The starting design is an antibody Fv that sits on a patch made mostly of loops on an Ig-like domain-containing protein from Microbacterium.

The target sequence is: MLHSIDISQPPPPTAYCVPWVVTRGDRTHPVVMNAGKEAVDFVKVLRSDAQDGRLVDLWGQVLPTETIELCLCDSNVDDVVITIAWFRQRDGLEYVWRFVV

The starting design is: VH: QVQLVQSGAEVKKPGASVKVSCKASGYTFEDNDINWVRQATGQGLEWMGWMYPHNGNTGYAQKFQGRVTMTRNTSISTAYMELSSLRSEDTAVYYCAREKEPTVELDIFQLDVWGQGTTVTVSS VL: QSVLTQPPSVSAAPGQKVTISCSGSSSLKGFIDVYWYQQLPGTAPKLLIYSNNKRASGIPDRFSGSKSGTSATLGITGLQTGDEADYYCGTTDQSSGIELVFGGGTKLTVL

The two are predicted to dock like this:
Amino acid sequence: MLHSIDISQPPPPTAYCVPWVVTRGDRTHPVVMNAGKEAVDFVKVLRSDAQDGRLVDLWGQVLPTETIELCLCDSNVDDVVITIAWFRQRDGLEYVWRFVV
Amino acid sequence: QVQLVQSGAEVKKPGASVKVSCKASGYTFEDNDINWVRQATGQGLEWMGWMYPHNGNTGYAQKFQGRVTMTRNTSISTAYMELSSLRSEDTAVYYCAREKEPTVELDIFQLDVWGQGTTVTVSS
Amino acid sequence: QSVLTQPPSVSAAPGQKVTISCSGSSSLKGFIDVYWYQQLPGTAPKLLIYSNNKRASGIPDRFSGSKSGTSATLGITGLQTGDEADYYCGTTDQSSGIELVFGGGTKLTVL
């Protein structure tokens, strides 16, 4: 059984390493931090599981070192995929990154 | 070959300002952050901040917030650091350094190319 | 004052191995990415190690880095007289935004 899967590594468009650091703990309350040196904008988070349940959280702007905790208490954590979408200030482009807990 | 060439030595009085230039060559100037680091005689390195040449965004060390301004002129591939309200403890060698963009790891302070340094002496 | 502590000096003979330590203080938030810089006398610093243990381009494999907890180590084997320099560790401090902080430096003398 895999305890975590890093699905965050798409082929790079050149030189952008995604800023997110995830602390999983007991897996039901993962903490996501912006570890980059700039704020990221229009951050939204989608959670989806095998039950076809989709929840959308709008985080807005996330500052460097800011942390946000997810609550997956009502989910089967083995079936949950978290998708973060945001805009990078430097290029104005939208980026998407996915992870499992 | 990537190179950063800085302006010459400066002598300033307390209360004045100094503006140090850093001319880049051998790469696309807009693509990489320029960091500024200073070193007083016989002392260690002190990070002052970063500047992104493409859009001019900056991040300053808290110690220098309010006294430092980092800018650029992309048409001549040149970065600038201006330090105001100079004091004798600002006497130091000031370096510019290019930050290599991280690609796999979140290593945001890889200062892979450095200028030769600019000596700034603040004395009455 | 530095939130990263390094010994002020170390010395060893040519051909020997030396290590230089770097310890993060309790006030440091981060200590995830450790960098090492070499500063030869009268010159600008030069990047040796990034991401704790990865060598910068052109750096020979006798330079190595490691990290464990809040402590990091630069190792130099096959010591040469040309290695006589000041060595600085650096890391990202996340206490008030994102800042680069340096240790106080270690003077390496090759005897």

Binder residues are labelled heavy or light, and numbering runs sequentially along each chain, without an antibody scheme. Heavy D33 forms salt bridges with target K37 and R90, heavy E99 with K37, and heavy E101 with R88. In CDR-H2, heavy W50 lies against target K37 and E38, heavy Y52 rests on R90, and heavy N57 hydrogen-bonds to E38. In CDR-H3, heavy T103 meets target A15, heavy L106 covers C17, P19 and A35, and heavy I108 touches K37. Light Q94 and I98 both reach target T65, and I98 also touches K37.

All structures and outcomes here come from computation, and nothing has been measured in a lab. Each round is compared with the working design, the best so far.

Round 1 makes two heavy-chain changes, Y to D at position 52 and E to P at position 101. The tyrosine rests on target R90, and the glutamate pairs with target R88. Predicted binding is greatly reduced, and both changes are dropped. The variant has no reliable pose. Losing two arginine contacts could explain this, but the blame cannot be divided.

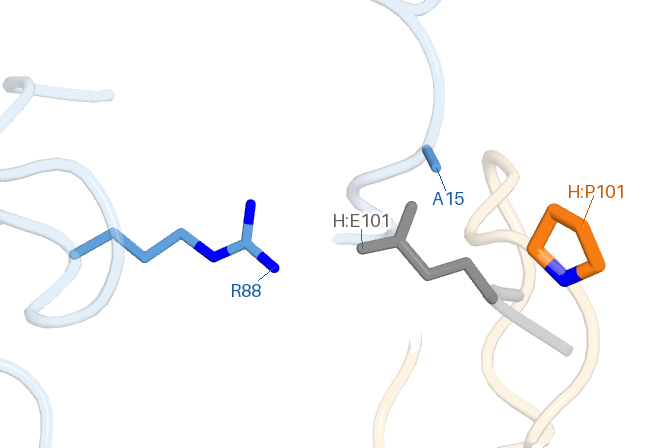
Heavy E to P at position 101 is overlaid on the earlier pose near target A15 and R88, with the old side chain gray, the new one orange and target residues blue. In every panel, a dashed line is a polar contact in that particular model; the text follows the consensus of the predictions, so the two can differ.

Round 2 changes heavy Y to R at position 52, replacing the ring that lies on target R90. This is predicted to be very damaging, and the tyrosine stays. No dependable pose emerges, though a positive charge would plausibly be repelled by R90 and nearby K37.

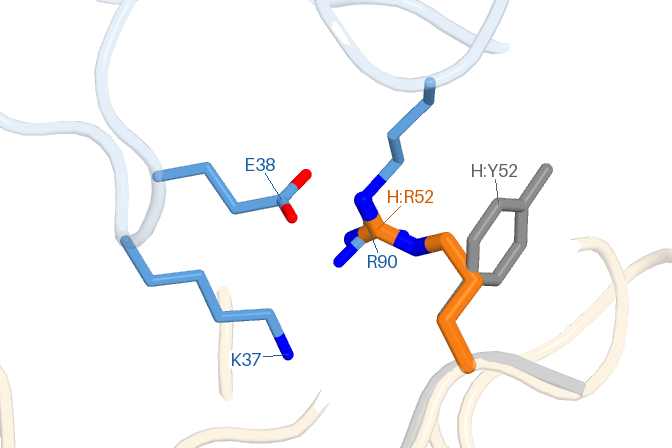
Heavy Y to R at position 52 is overlaid on the earlier pose beside target K37, E38 and R90.

Round 3 tries heavy W to S at position 50, where the indole lies against target K37 and E38. The variant underperforms badly in silico and is set aside. It cannot be placed with confidence, perhaps because serine is far too small to supply the surface those long side chains rest on.

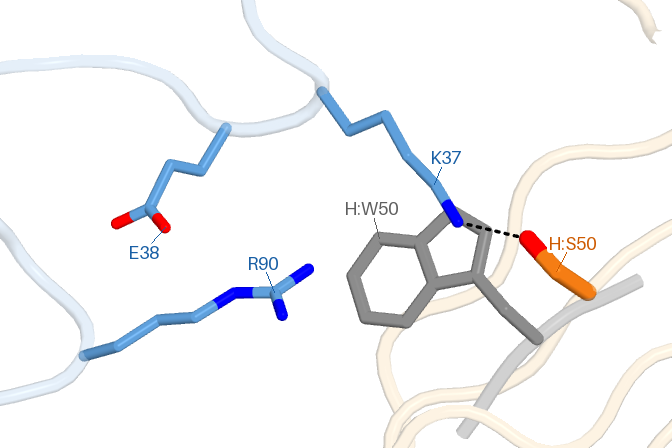
Heavy W to S at position 50 is shown with target K37, E38 and R90.

Round 4 changes heavy P to F at position 102, a residue that only grazes target A15 and C17. Predicted binding is essentially unchanged, so the proline remains. The phenylalanine just brushes A15, while light I98 gains contact with target A35 and light Q94 loses T65. The ring seems to find no pocket to fill.

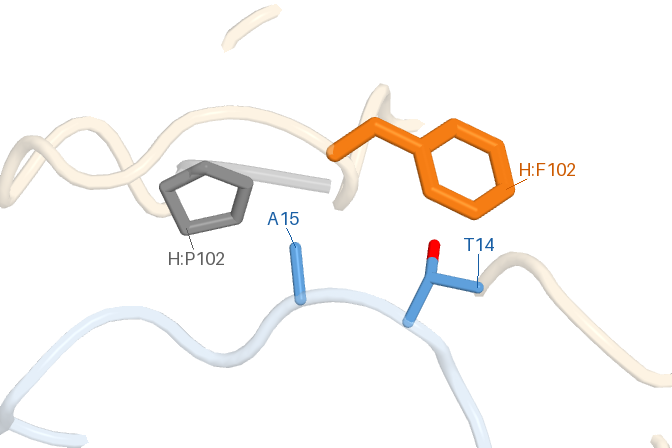
Heavy P to F at position 102 appears near target T14 and A15, with the old binder laid onto the new pose.

Round 5 combines heavy D to I at position 33 with light I to Y at position 98. The aspartate bridges target K37 and R90, and the light isoleucine touches K37 and T65. The pair is predicted to weaken binding sharply and is discarded. There is no trustworthy pose to inspect. Lost salt bridges, crowding by the tyrosine, or both could be responsible.

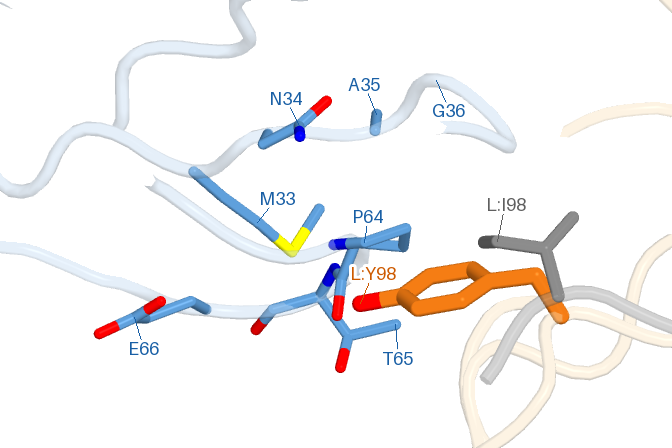
Light I to Y at position 98 is overlaid on the earlier pose among target residues including A35, G36, P64 and T65.

Round 6 changes heavy T to Y at position 103, which sits against target A15. The change is predicted to be tolerated, but with no clear gain it is not kept. The tyrosine holds no stable target contact, and light Q94 loses target T65. This suggests that the threonine's contact contributes little.

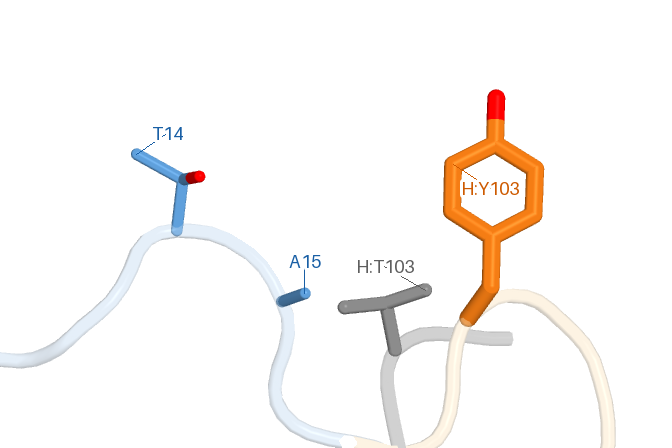
Heavy T to Y at position 103 is shown near target T14 and A15.

Round 7 pairs heavy Y to D at position 52 with light Q to Y at position 94. The old residues touch target R90 and T65, respectively. Predicted binding is about unchanged, and the working design stands.

Heavy D52 now forms a salt bridge with target R90, which also contacts heavy H54 and the backbone of heavy E30 but loses heavy D33. Heavy W50 and N57 both lose target E38. Meanwhile, light Y94 lies against target M33 and A35 and hydrogen-bonds to the A35 backbone, and light I32 meets target V21. Gains on the light chain may be offsetting losses on the heavy chain.

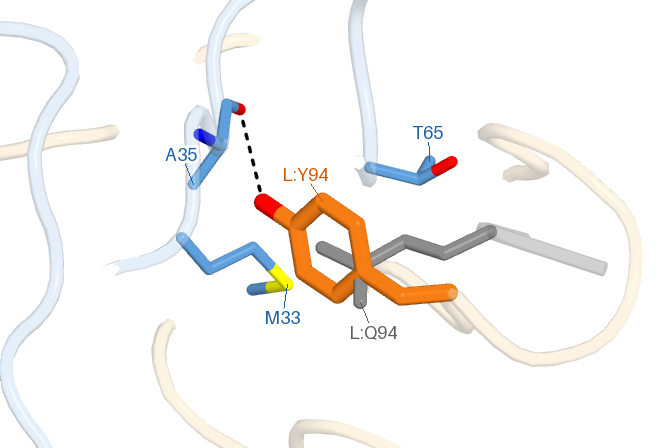
Light Q to Y at position 94 is shown with target M33, A35 and T65.

Round 8 changes heavy W to H at position 50, again replacing the ring against target K37 and E38. Predicted binding is steeply reduced, so the tryptophan is retained. The pose is too uncertain to read. Taken with the serine result, this suggests that the site needs the broad indole surface, which a smaller, more polar ring cannot replace.

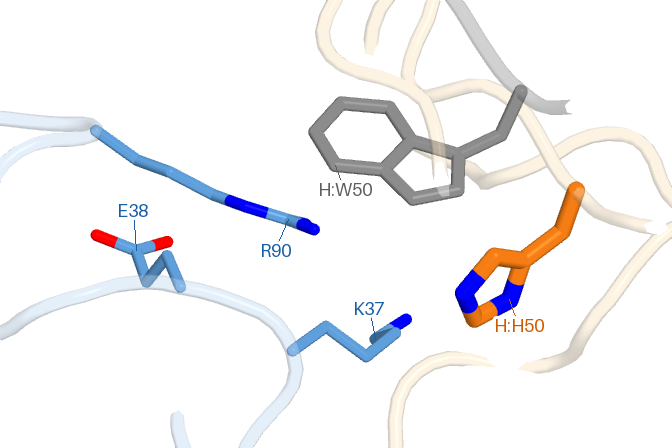
Heavy W to H at position 50 is shown beside target K37, E38 and R90.

Round 9 changes heavy I to L at position 108, which touches target K37. This is predicted to strengthen binding, and the variant becomes the working design. The leucine rests on target G36 instead, and light Q94 loses its hold on T65. Moving the side chain's branch point outward may allow a closer fit against the backbone that glycine leaves exposed.

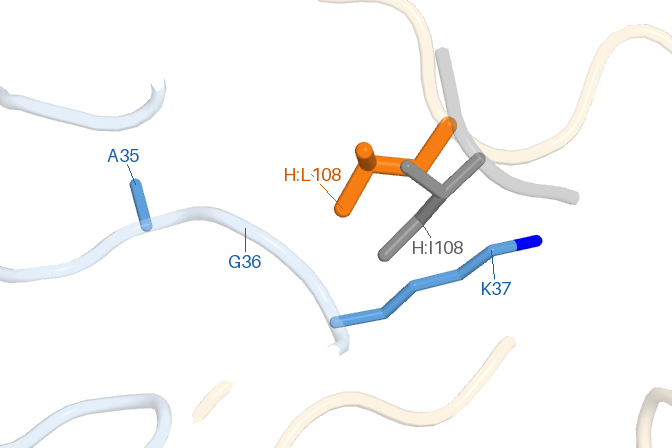
Heavy I to L at position 108 is shown with target A35, G36 and K37.

Round 10 tries light I to V at position 98, where the isoleucine touches target K37 and T65. Predicted binding is much the same, and the change is not adopted. The shorter valine keeps K37 but gives up T65, a contact that appears dispensable here.

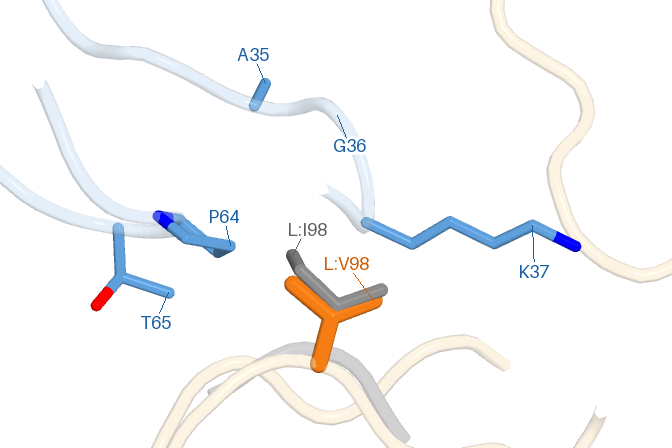
Light I to V at position 98 is shown with target A35, G36, K37, P64 and T65.

Round 11 changes heavy E to I at position 101, removing the partner of target R88. The swap is predicted to be tolerated without real benefit, so the working design keeps its glutamate. The isoleucine only skims target T14 and A15. The salt bridge therefore seems to be worth little, as is common for charge pairs exposed to water.

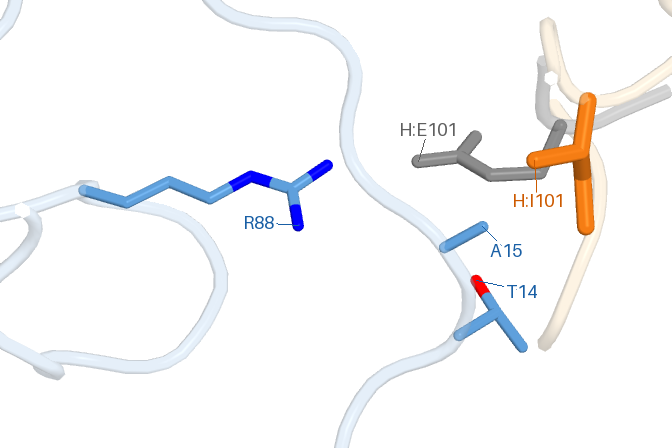
Heavy E to I at position 101 is shown near target T14, A15 and R88.

Round 12 joins heavy E to P at position 101 with light Q to Y at position 94. The glutamate pairs with target R88, while the glutamine now only brushes target M33, A35 and T65. The variant outperforms the working design in silico, and both changes are carried forward alongside heavy L108.

Light Y94 again covers target M33 and A35 and hydrogen-bonds to the A35 backbone. Heavy P101 scarcely reaches target A15, but heavy P102 settles onto C17, and heavy L108 and F109 onto K37. The tyrosine may fill out the interface while the proline shapes CDR-H3, although neither change is tested alone.

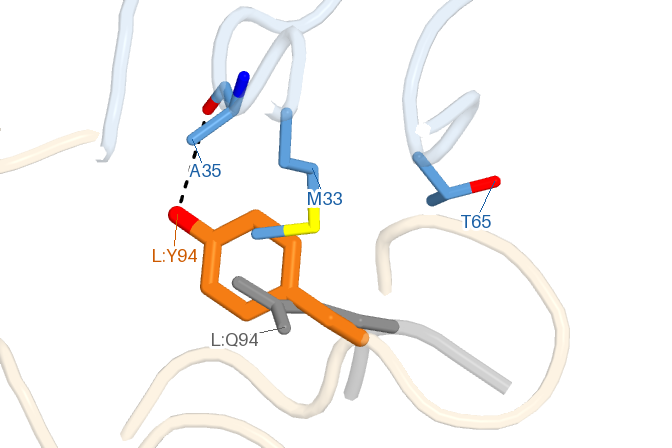
Light Q to Y at position 94 is drawn beside target M33, A35 and T65.

Round 13 changes heavy E to D at position 99, shortening a side chain that forms a salt bridge with target K37. This is predicted to weaken binding, and the glutamate stays. The aspartate still makes the bridge, and the backbone of heavy L108 gains a hydrogen bond to K37, so the contacts do not explain the decline. The shorter reach may impose a poorer geometry.

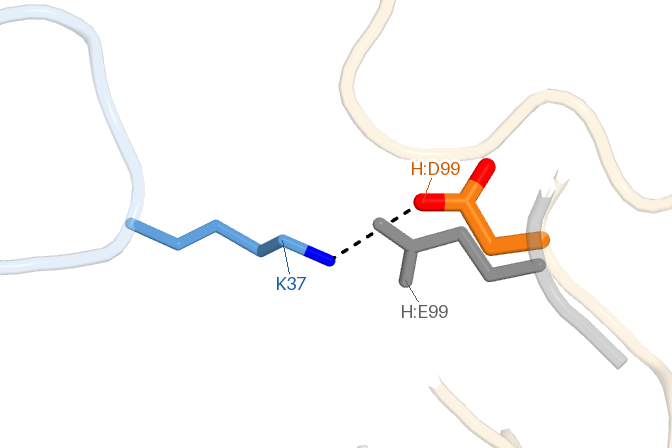
Heavy E to D at position 99 is shown with target K37.

Round 14 returns to light I to V at position 98, where the isoleucine now touches target K37, P64 and T65. Here the change is predicted to be advantageous, and it enters the working design. Valine retains only K37, just as in round 10, so its contacts do not account for the difference. A smaller residue may fit better now that the bulky light Y94 is nearby. The effect of a change can depend on the rest of the design.

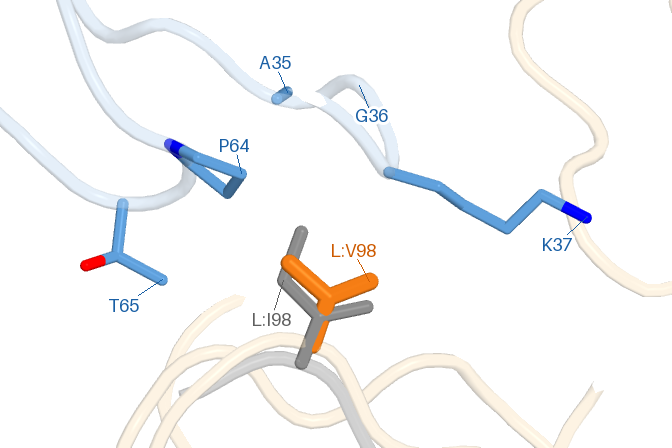
Light I to V at position 98 is drawn among target A35, G36, K37, P64 and T65.

Round 15 makes two heavy-chain changes, Y to E at position 52 and V to M at position 104. The tyrosine lies against target P13 and R90, and the valine only grazes C17. Predicted binding is greatly reduced, and neither change is kept.

Heavy E52 forms a salt bridge with target R90, heavy H54 also meets R90, and heavy M104 stays at the fringe of C17. As in round 7, heavy W50 and N57 lose target E38. An acid at position 52 may gain its salt bridge at the cost of those contacts, though the methionine cannot be cleared.

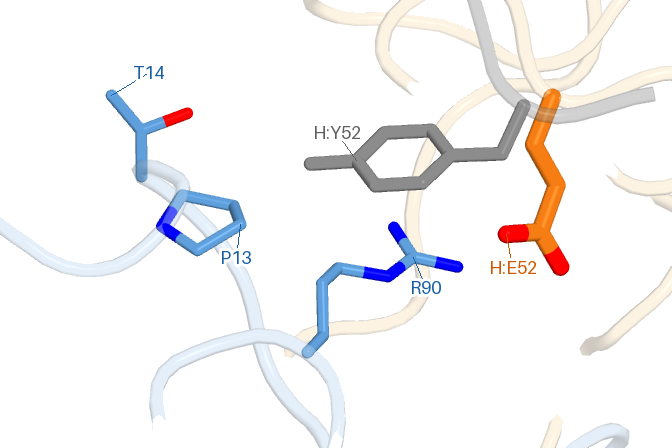
Heavy Y to E at position 52 is shown with target P13, T14 and R90.

The best design overall comes from round 14, and its predicted binding is greatly improved over the start, with a confidently modelled interface. It carries heavy E to P at position 101, heavy I to L at position 108, light Q to Y at position 94 and light I to V at position 98.

Its sequence is: VH: QVQLVQSGAEVKKPGASVKVSCKASGYTFEDNDINWVRQATGQGLEWMGWMYPHNGNTGYAQKFQGRVTMTRNTSISTAYMELSSLRSEDTAVYYCAREKPPTVELDLFQLDVWGQGTTVTVSS VL: QSVLTQPPSVSAAPGQKVTISCSGSSSLKGFIDVYWYQQLPGTAPKLLIYSNNKRASGIPDRFSGSKSGTSATLGITGLQTGDEADYYCGTTDYSSGVELVFGGGTKLTVL

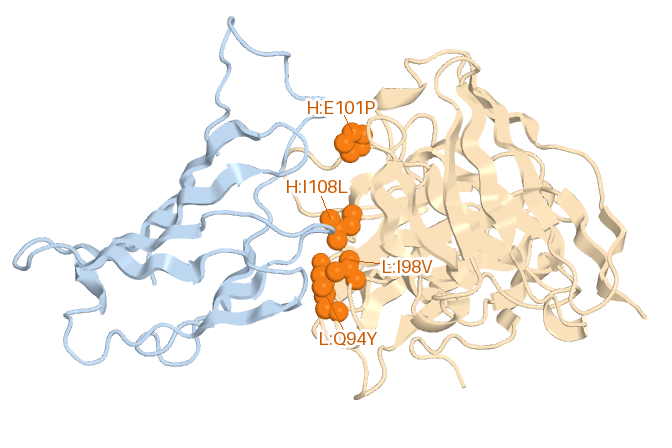
The whole final complex is shown with the target pale blue, the binder pale orange and the side chains that differ from the start as orange spheres.

The predictions favor a binder that surrounds target K37 with both negative charge and nonpolar surface. Heavy D33 and E99 supply the charge, with the longer glutamate preferred at 99, while heavy W50, L108 and F109 and light V98 supply the surface. They also favor keeping tyrosine at heavy 52 against target P13 and R90. Tyrosine at light 94, over target M33 and A35, does well together with proline at heavy 101, and in that setting valine is preferred to isoleucine at light 98.

Large aromatic residues at heavy 102 or 103 bring no predicted gain, and the salt bridge to target R88 appears optional. The predictions argue against a smaller residue at heavy 50, a positive charge at heavy 52, and losing the heavy 33 acid while enlarging light 98. Acids at heavy 52 also look risky, though they are tried only alongside other changes.